# Shaping a minibinder against a Nocardiaceae SipW-cognate protein

A site built from β-strands and loops poses two chemical problems at once. Backbone groups that lose their water need new hydrogen-bond partners, and nonpolar side chains need covering without stranding their polar neighbors. Here the site belonged to a SipW-cognate class signal peptide protein from Nocardiaceae, possibly a single domain of it, and the binder had 64 residues. All structures, and every gain, loss or lack of change, were computed rather than measured.

Target sequence: MSNKTRWLAIGGAAVVGVALLSAQQTGALWTQSQTLDAGTIHSGTLDLSVGGSGISTYPFTALAGANMMPGGYAQAPVKVFNSGNVLMKYKLLSGIQSNSAVPLDLTLSTVVNEAACPATGNPTAPTQLYSGALVGSTFAERSVQPGAAEVLCLRATVGAAAQPGQSTTATFTFSAQSR

Starting binder: DSPEELFEKIEKLAKEFSKENNAEILLLMPPDPSGGKGVNVLFFFKDKEIAEKFLKYLKEKLSQ

The predicted pose of the binder on its target:
Amino acid sequence: MSNKTRWLAIGGAAVVGVALLSAQQTGALWTQSQTLDAGTIHSGTLDLSVGGSGISTYPFTALAGANMMPGGYAQAPVKVFNSGNVLMKYKLLSGIQSNSAVPLDLTLSTVVNEAACPATGNPTAPTQLYSGALVGSTFAERSVQPGAAEVLCLRATVGAAAQPGQSTTATFTFSAQSR
Amino acid sequence: DSPEELFEKIEKLAKEFSKENNAEILLLMPPDPSGGKGVNVLFFFKDKEIAEKFLKYLKEKLSQ
């Protein structure tokens, strides 16, 4: 049997589907649907998990346009949606940065919708899940009922020790599982 | 279509697919990484076959 097929089939009832649906595959698929203005999926990251448990990474691209001076920040929402018919759980495992010369603080909260997490200004009526250094950030496992959604508001703020003329990227690692 | 409208369309399609296929899917939907008019979606699937079927479903529905 070919190696391509067997790395997907080894083990119990669950199949690991990671990497076969890479951003390139996802991007190519959604690029061909560019007939829609605003709201067309121009690029996508597709990560797979098997066995109702998995790990996925999210590059925090809002930082690309952010002010890297102390007190500067980038803020963006992430909507979490359970489309299935069983309870699912997820958590933030960690945050990492590419450049420690620009230490970031993370404030992560839930808000009622995406509009409550604007790019500029404070979130509306946030419920805090984490506040502290972005590197090593985490929050406890959260449950999402079938058909339910919640919105996370991620705010990365440049700390006082940031070096002049430096910049950084940040990536968040989430895990999910079903029960 | 705004990003909010696209999120809602993706949610509707994911719910319909999950019901028809008894699929377990969790979606994380941040804004488009390019800062543009689309969305970026991370999916957690139970297995590869469901993932491939879902992506085909999305392509067909979003190409309309």

At the outset, the binder's first strand and the preceding loop paired with the backbone of target K79, F81 and S83. Its first helix lay over the same residues, while its second strand reached target L46, Y58 and A176.

## Design 1: L28V + N40T + F43H

In the first strand, L28 contacted target V78, V80 and F174. In the second, N40 grazed target S43 and T45, and F43 rested against target L46. Computed binding went down, so the starting binder remained the parent sequence. The variant could not be placed reliably, leaving the loss of nonpolar bulk at binder positions 28 and 43 as only a possible explanation.

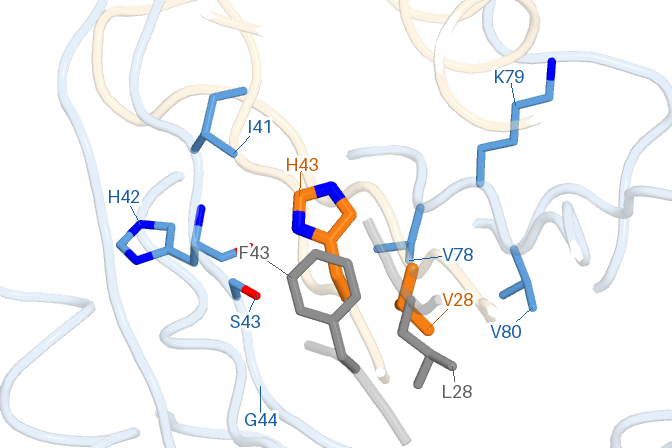
F43H and L28V near target I41 to G44 and V78 to V80, with old side chains gray, new ones orange and target residues blue. Dashes in these pictures mark polar contacts in a single prediction; the description keeps to bonds found in a majority of the models.

## Design 2: E24N + L55K

Loop residue E24 lay against target V86 and hydrogen-bonded to target S178, while L55, in the second helix, touched target L46. By the model, this design was less likely to bind, and it was dropped. The binder moved, with N24 now bonding to the backbone of target N85 and K55 still against target L46. Placing a charge beside that leucine may have been costly.

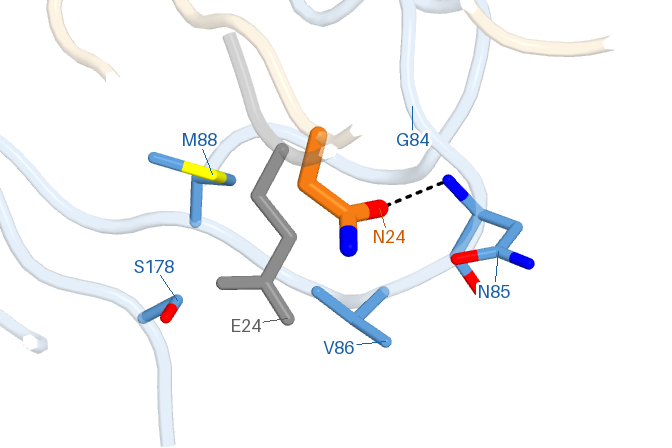
E24N beside target N85, V86 and S178.

## Design 3: P30E + F45V

P30, in the first strand, sat against target Y58 and V78. Loop residue F45 covered target L46 and L48, and its backbone bonded to target S49. Computed binding went up, and this became the parent sequence.

In the repositioned complex, E30 hydrogen-bonded to target Y58 and T61, V45 paired with the backbone of target W30, and binder N40 gained a bond to target T61. Replacing proline frees a backbone NH, and glutamate can accept bonds from both target hydroxyls. That plausibly helped, although F45V may have contributed too.

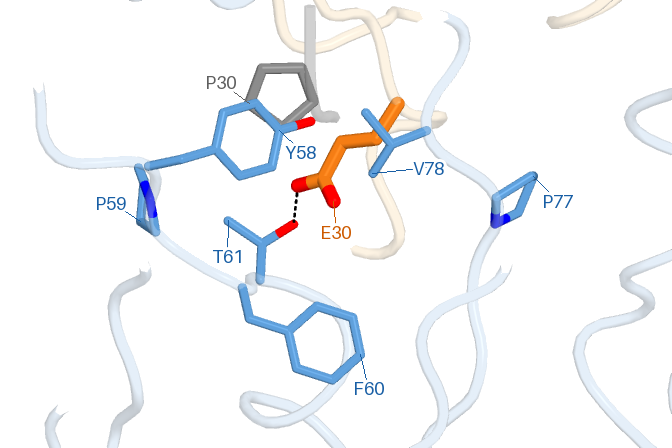
P30E with target Y58, T61 and V78.

## Design 4: L26K + K48E

First-strand L26 was nestled among target V80, N82, M88, Y90 and V144, and second-helix K48 leaned on target W30. The pair was computed to be strongly unfavorable and was discarded. No dependable complex emerged, but the likeliest cause was the cost of bringing lysine's charge into a largely nonpolar pocket.

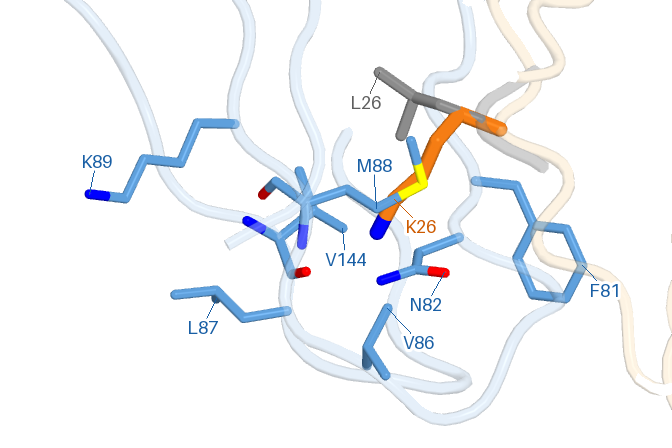
L26K, laid onto the parent sequence's pose, near target N82, M88 and V144.

## Design 5: I25G + F43Y

Loop residue I25 held target S83 through backbone hydrogen bonds, while F43 now paired with and lay against target Q32. Computed binding fell, leaving the parent sequence in place. G25 kept those backbone bonds, but the binder shifted: Y43 paired with target T45 and D47, and binder S18 lost its packing against target S83. Glycine may have loosened the loop, or tyrosine may have favored a different strand pairing.

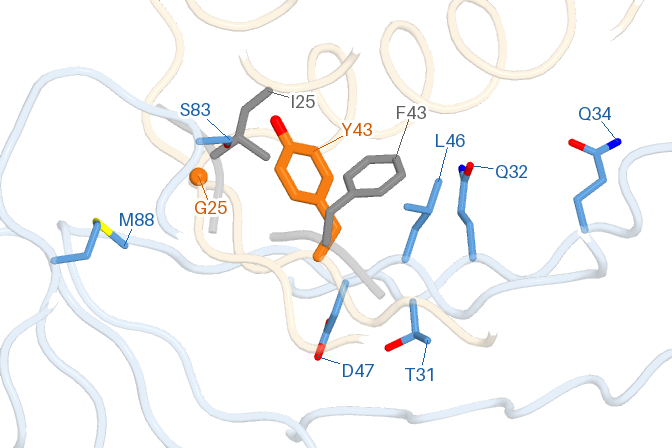
I25G and F43Y with target Q32, L46, D47 and S83.

## Design 6: I25Q + D47L

The backbone partner of target S83, I25, was changed along with binder D47, a loop residue that only brushed target A28 and W30. The model made this design much less likely to bind, and it was not kept. With no trustworthy placement, contacts could not explain the loss.

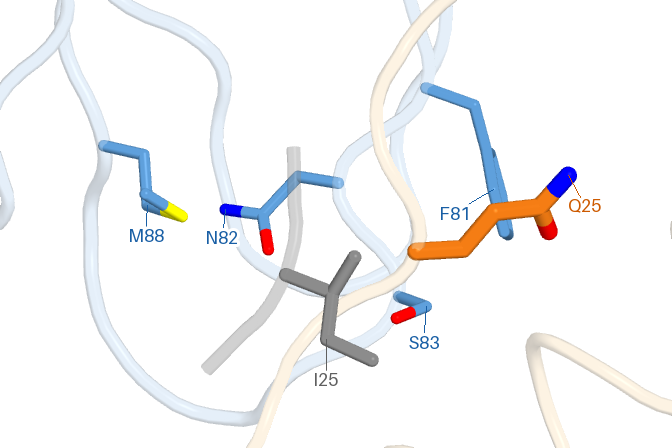
I25Q, superimposed on the parent sequence's pose, near target F81, S83 and M88.

## Design 7: N40T + D47H

Binder N40 hydrogen-bonded to target T35 and T61, while binder D47 sat at the fringe near target A28 and W30. Computed binding was essentially unchanged, and the parent sequence stayed. T40 settled against target Y58 and T61, and H47 found no lasting partner. New packing may have offset the lost bonds. In hindsight, N40T looked a less likely cause of the decline in design 1.

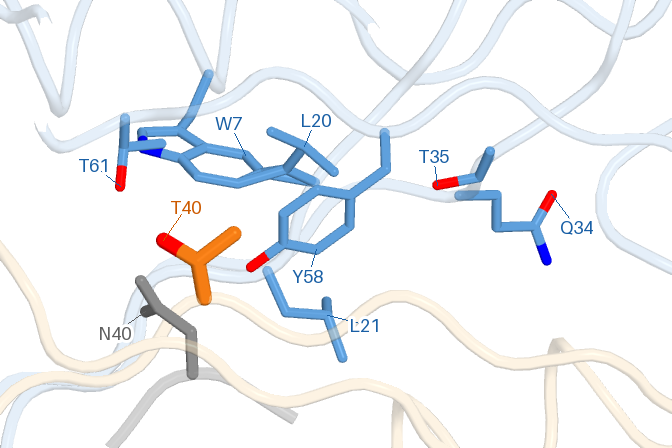
N40T with target T35, Y58 and T61.

## Design 8: S18A + V41P

S18, in the first helix, hydrogen-bonded to both the backbone and side chain of target S83. Second-strand V41 paired with target Q34 and touched target L36. Computed binding dropped sharply, and neither substitution was retained.

A18 only skimmed target S83 and G84, P41 lay against target I41 without the former backbone pairing, and binder M29 lost its packing against target K79. Alanine lacks the hydroxyl and proline the backbone NH, so either could have undone an anchor.

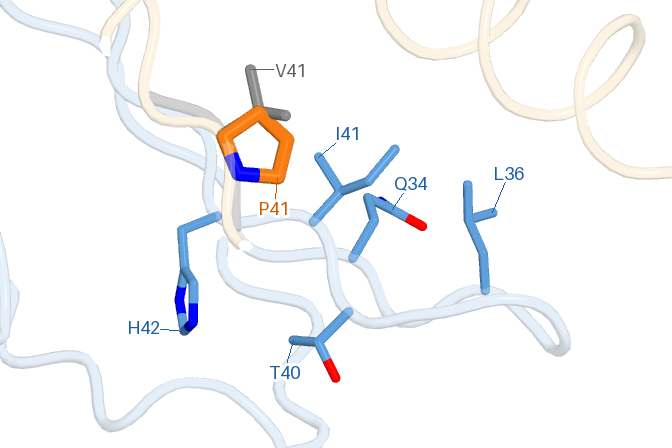
V41P near target Q34, L36 and I41.

## Design 9: E24N + L42S

E24 still contacted target V86 and S178, and second-strand L42 lay across target S33, S56 and Y58. This combination was computed to be favorable and became the parent sequence.

N24 fitted against target G84 and V86 and bonded to the backbone of target N85, while S42 scarcely reached target H42. As the binder moved, E30 lost its backbone bond to target Y58. The contacts did not clearly explain the gain. Since E24N had also appeared in design 2, its partner substitution or the surrounding sequence probably mattered.

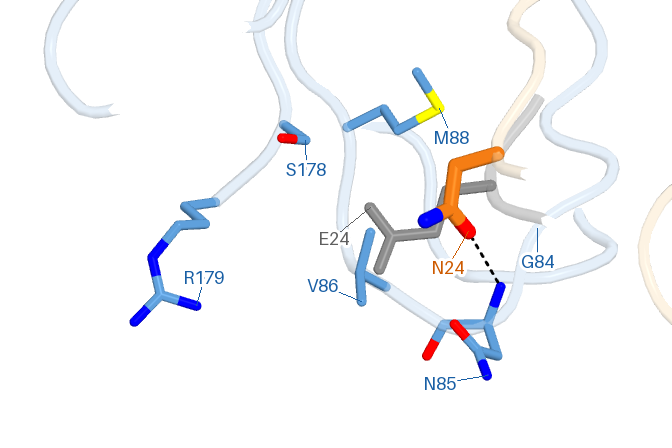
E24N among target G84, N85, V86 and S178.

## Design 10: E4W + K46E + L55K

First-helix E4 sat close to the like charge of target E114. Loop residue K46 had no stable partner, and L55 made only glancing contact with target Q32, I41 and S43. The resulting design was more likely to bind, by the model, and all three substitutions were carried forward.

The binder adjusted so that W4 lay against target P77 and E114, E46 touched target L48 and bonded to target S178, and K55 met target W30 and S43. Relief of charge repulsion and the added contacts probably helped, though no substitution was isolated. K55 had different neighbors than in design 2, which may have suited it better.

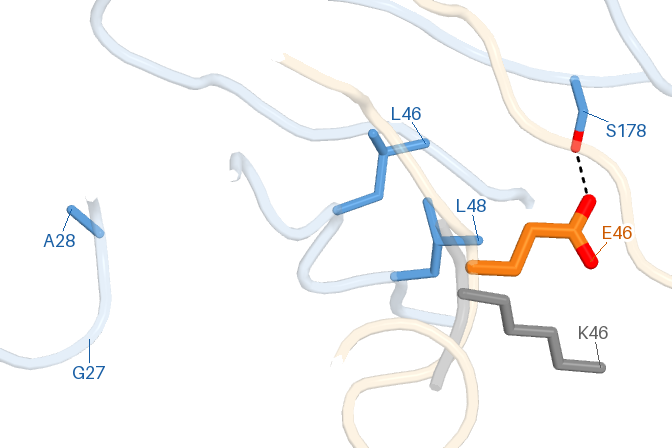
K46E with target L46, L48 and S178.

## Design 11: F7L + I25V

F7, in the first helix, spanned target K79 and E114, and I25 retained its backbone bonds to target S83. The substitutions were computed to be unfavorable and were set aside. In the shifted complex V25 preserved those bonds, but L7 reached only target K79, and binder M29 lost its packing against that lysine. The aromatic ring may have helped seat the helix, although a cost from valine could not be excluded.

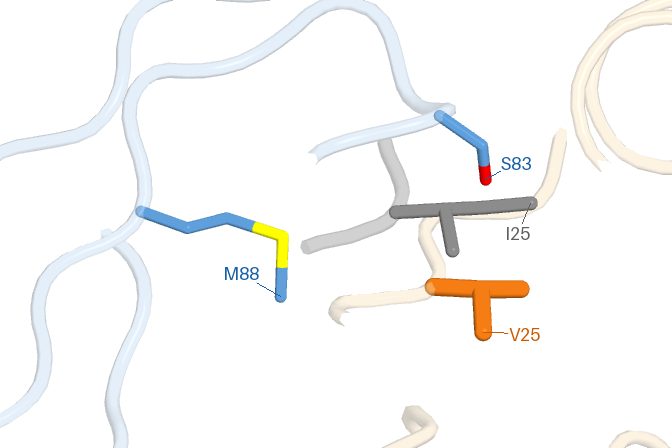
I25V beside target S83 and M88.

## Design 12: V41H + L58F

Binder V41 and second-helix L58 both rested on target I41. Computed binding went down steeply, so the parent sequence stood. H41 kept that contact, F58 nearly lost it, and binder L28 gained one with target V80. Two bulky rings may have fitted poorly around one isoleucine, but these modest changes did not account for so large a loss.

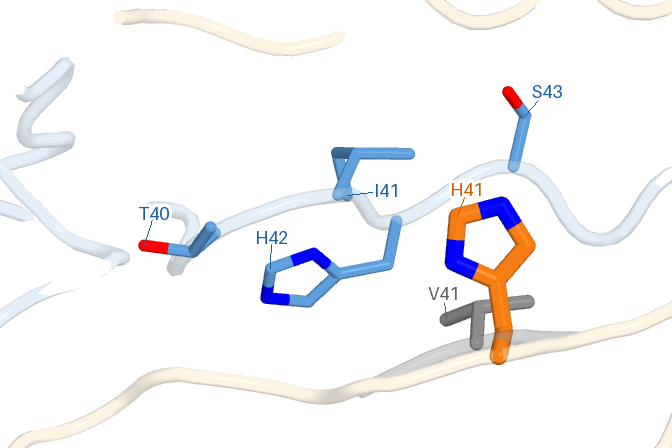
V41H next to target T40, I41, H42 and S43.

## Design 13: K55M + L62R

In the second helix, K55 contacted target W30 and S43, and L62 lightly touched target I41. By the model, the variant was less likely to bind, and it was not adopted. M55 lay along target Q32 to Q34, R62 bonded to the backbone of target T35 and touched target L36, and binder K48 and A51 met target W30. These new contacts offered no clear reason for the decline.

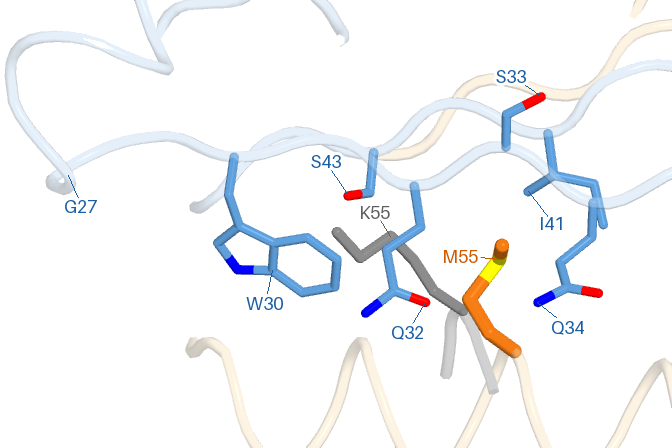
K55M with target W30, Q32, S33, Q34 and S43.

## Design 14: L27K + D32A + F44Y

First-strand L27 paired with target F81 and lay against it, while loop residue D32 had no persistent contact. Second-strand F44 was surrounded by target L46, I55, S56, F174, S175 and A176. The set was computed to be highly unfavorable and was rejected. The model settled on no reliable arrangement, though a charge beside target F81 and a hydroxyl in the pocket around binder F44 were both plausible liabilities.

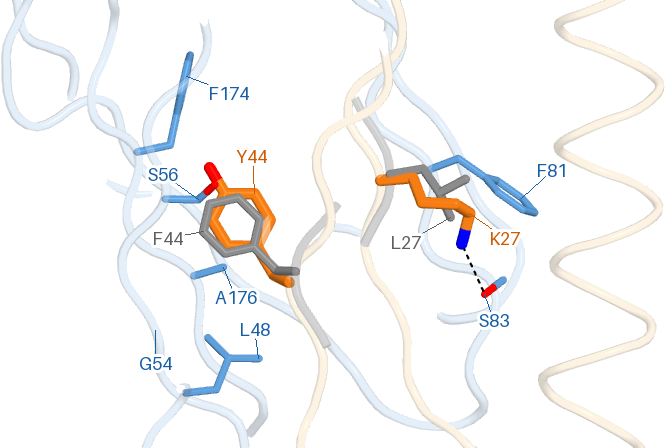
F44Y and L27K with target S56, F81, F174 and A176.

## Design 15: F7A + F44Y

F7 lay against target K79 and E114, and F44 occupied the pocket that included target L46, I55 and F174. Computed binding decreased, and the parent sequence was retained.

A7 lost steady contact with the target. As the binder shifted, Y44 bonded to the backbone of target F174 but left target L46 and I55, so the new bond may not have repaid the packing lost at both positions. The milder decline than in design 14 suggested that L27K or D32A had added to that loss.

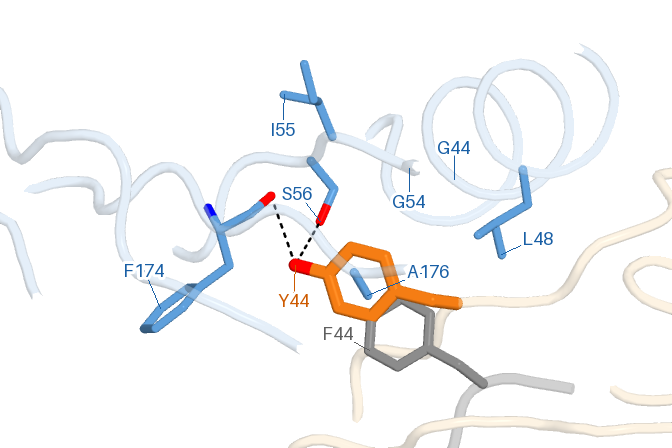
F44Y among target G54, I55, S56, F174 and A176.

## The final design: E4W + E24N + P30E + L42S + F45V + K46E + L55K

Design 10, which inherited the substitutions of designs 3 and 9, was the best overall. By the model, it was far more likely to bind than the starting binder, and its interface was predicted with confidence.

Final binder: DSPWELFEKIEKLAKEFSKENNANILLLMEPDPSGGKGVNVSFFVEDKEIAEKFKKYLKEKLSQ

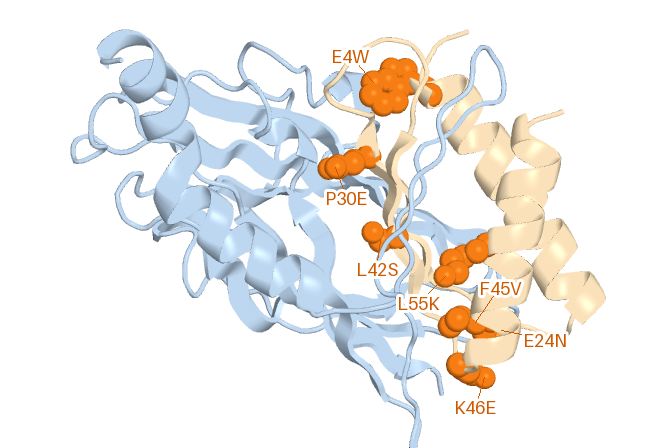
The whole final complex, with the target pale blue, the binder pale orange and side chains that differ from the start as orange spheres.

## What this target wants from a binder

The predictions favored a binder whose I25, L27 and M29 paired with the backbone of target S83, F81 and K79, with binder S18 supplying a hydroxyl alongside. They favored nonpolar side chains at the main packing sites: binder L26 by target M88 and Y90, binder L28 and F44 by target F174, and aliphatic binder V41 and L58 around target I41.

Around that core, the preferred binder had aromatic W4 and F7 near target E114, and K55 by target W30. Its polar N24, E30 and E46 bonded to target N85, the Y58 and T61 pair, and S178, respectively.

The predictions argued against lysine at binder positions 26 and 27, proline or histidine at 41, smaller residues at 7, and replacing binder S18, I25, F43, F44 or L58 as tried here. Because substitutions always came in groups, each preference remained an inference, and E24N and L55K each appeared in both a computed loss and a computed gain.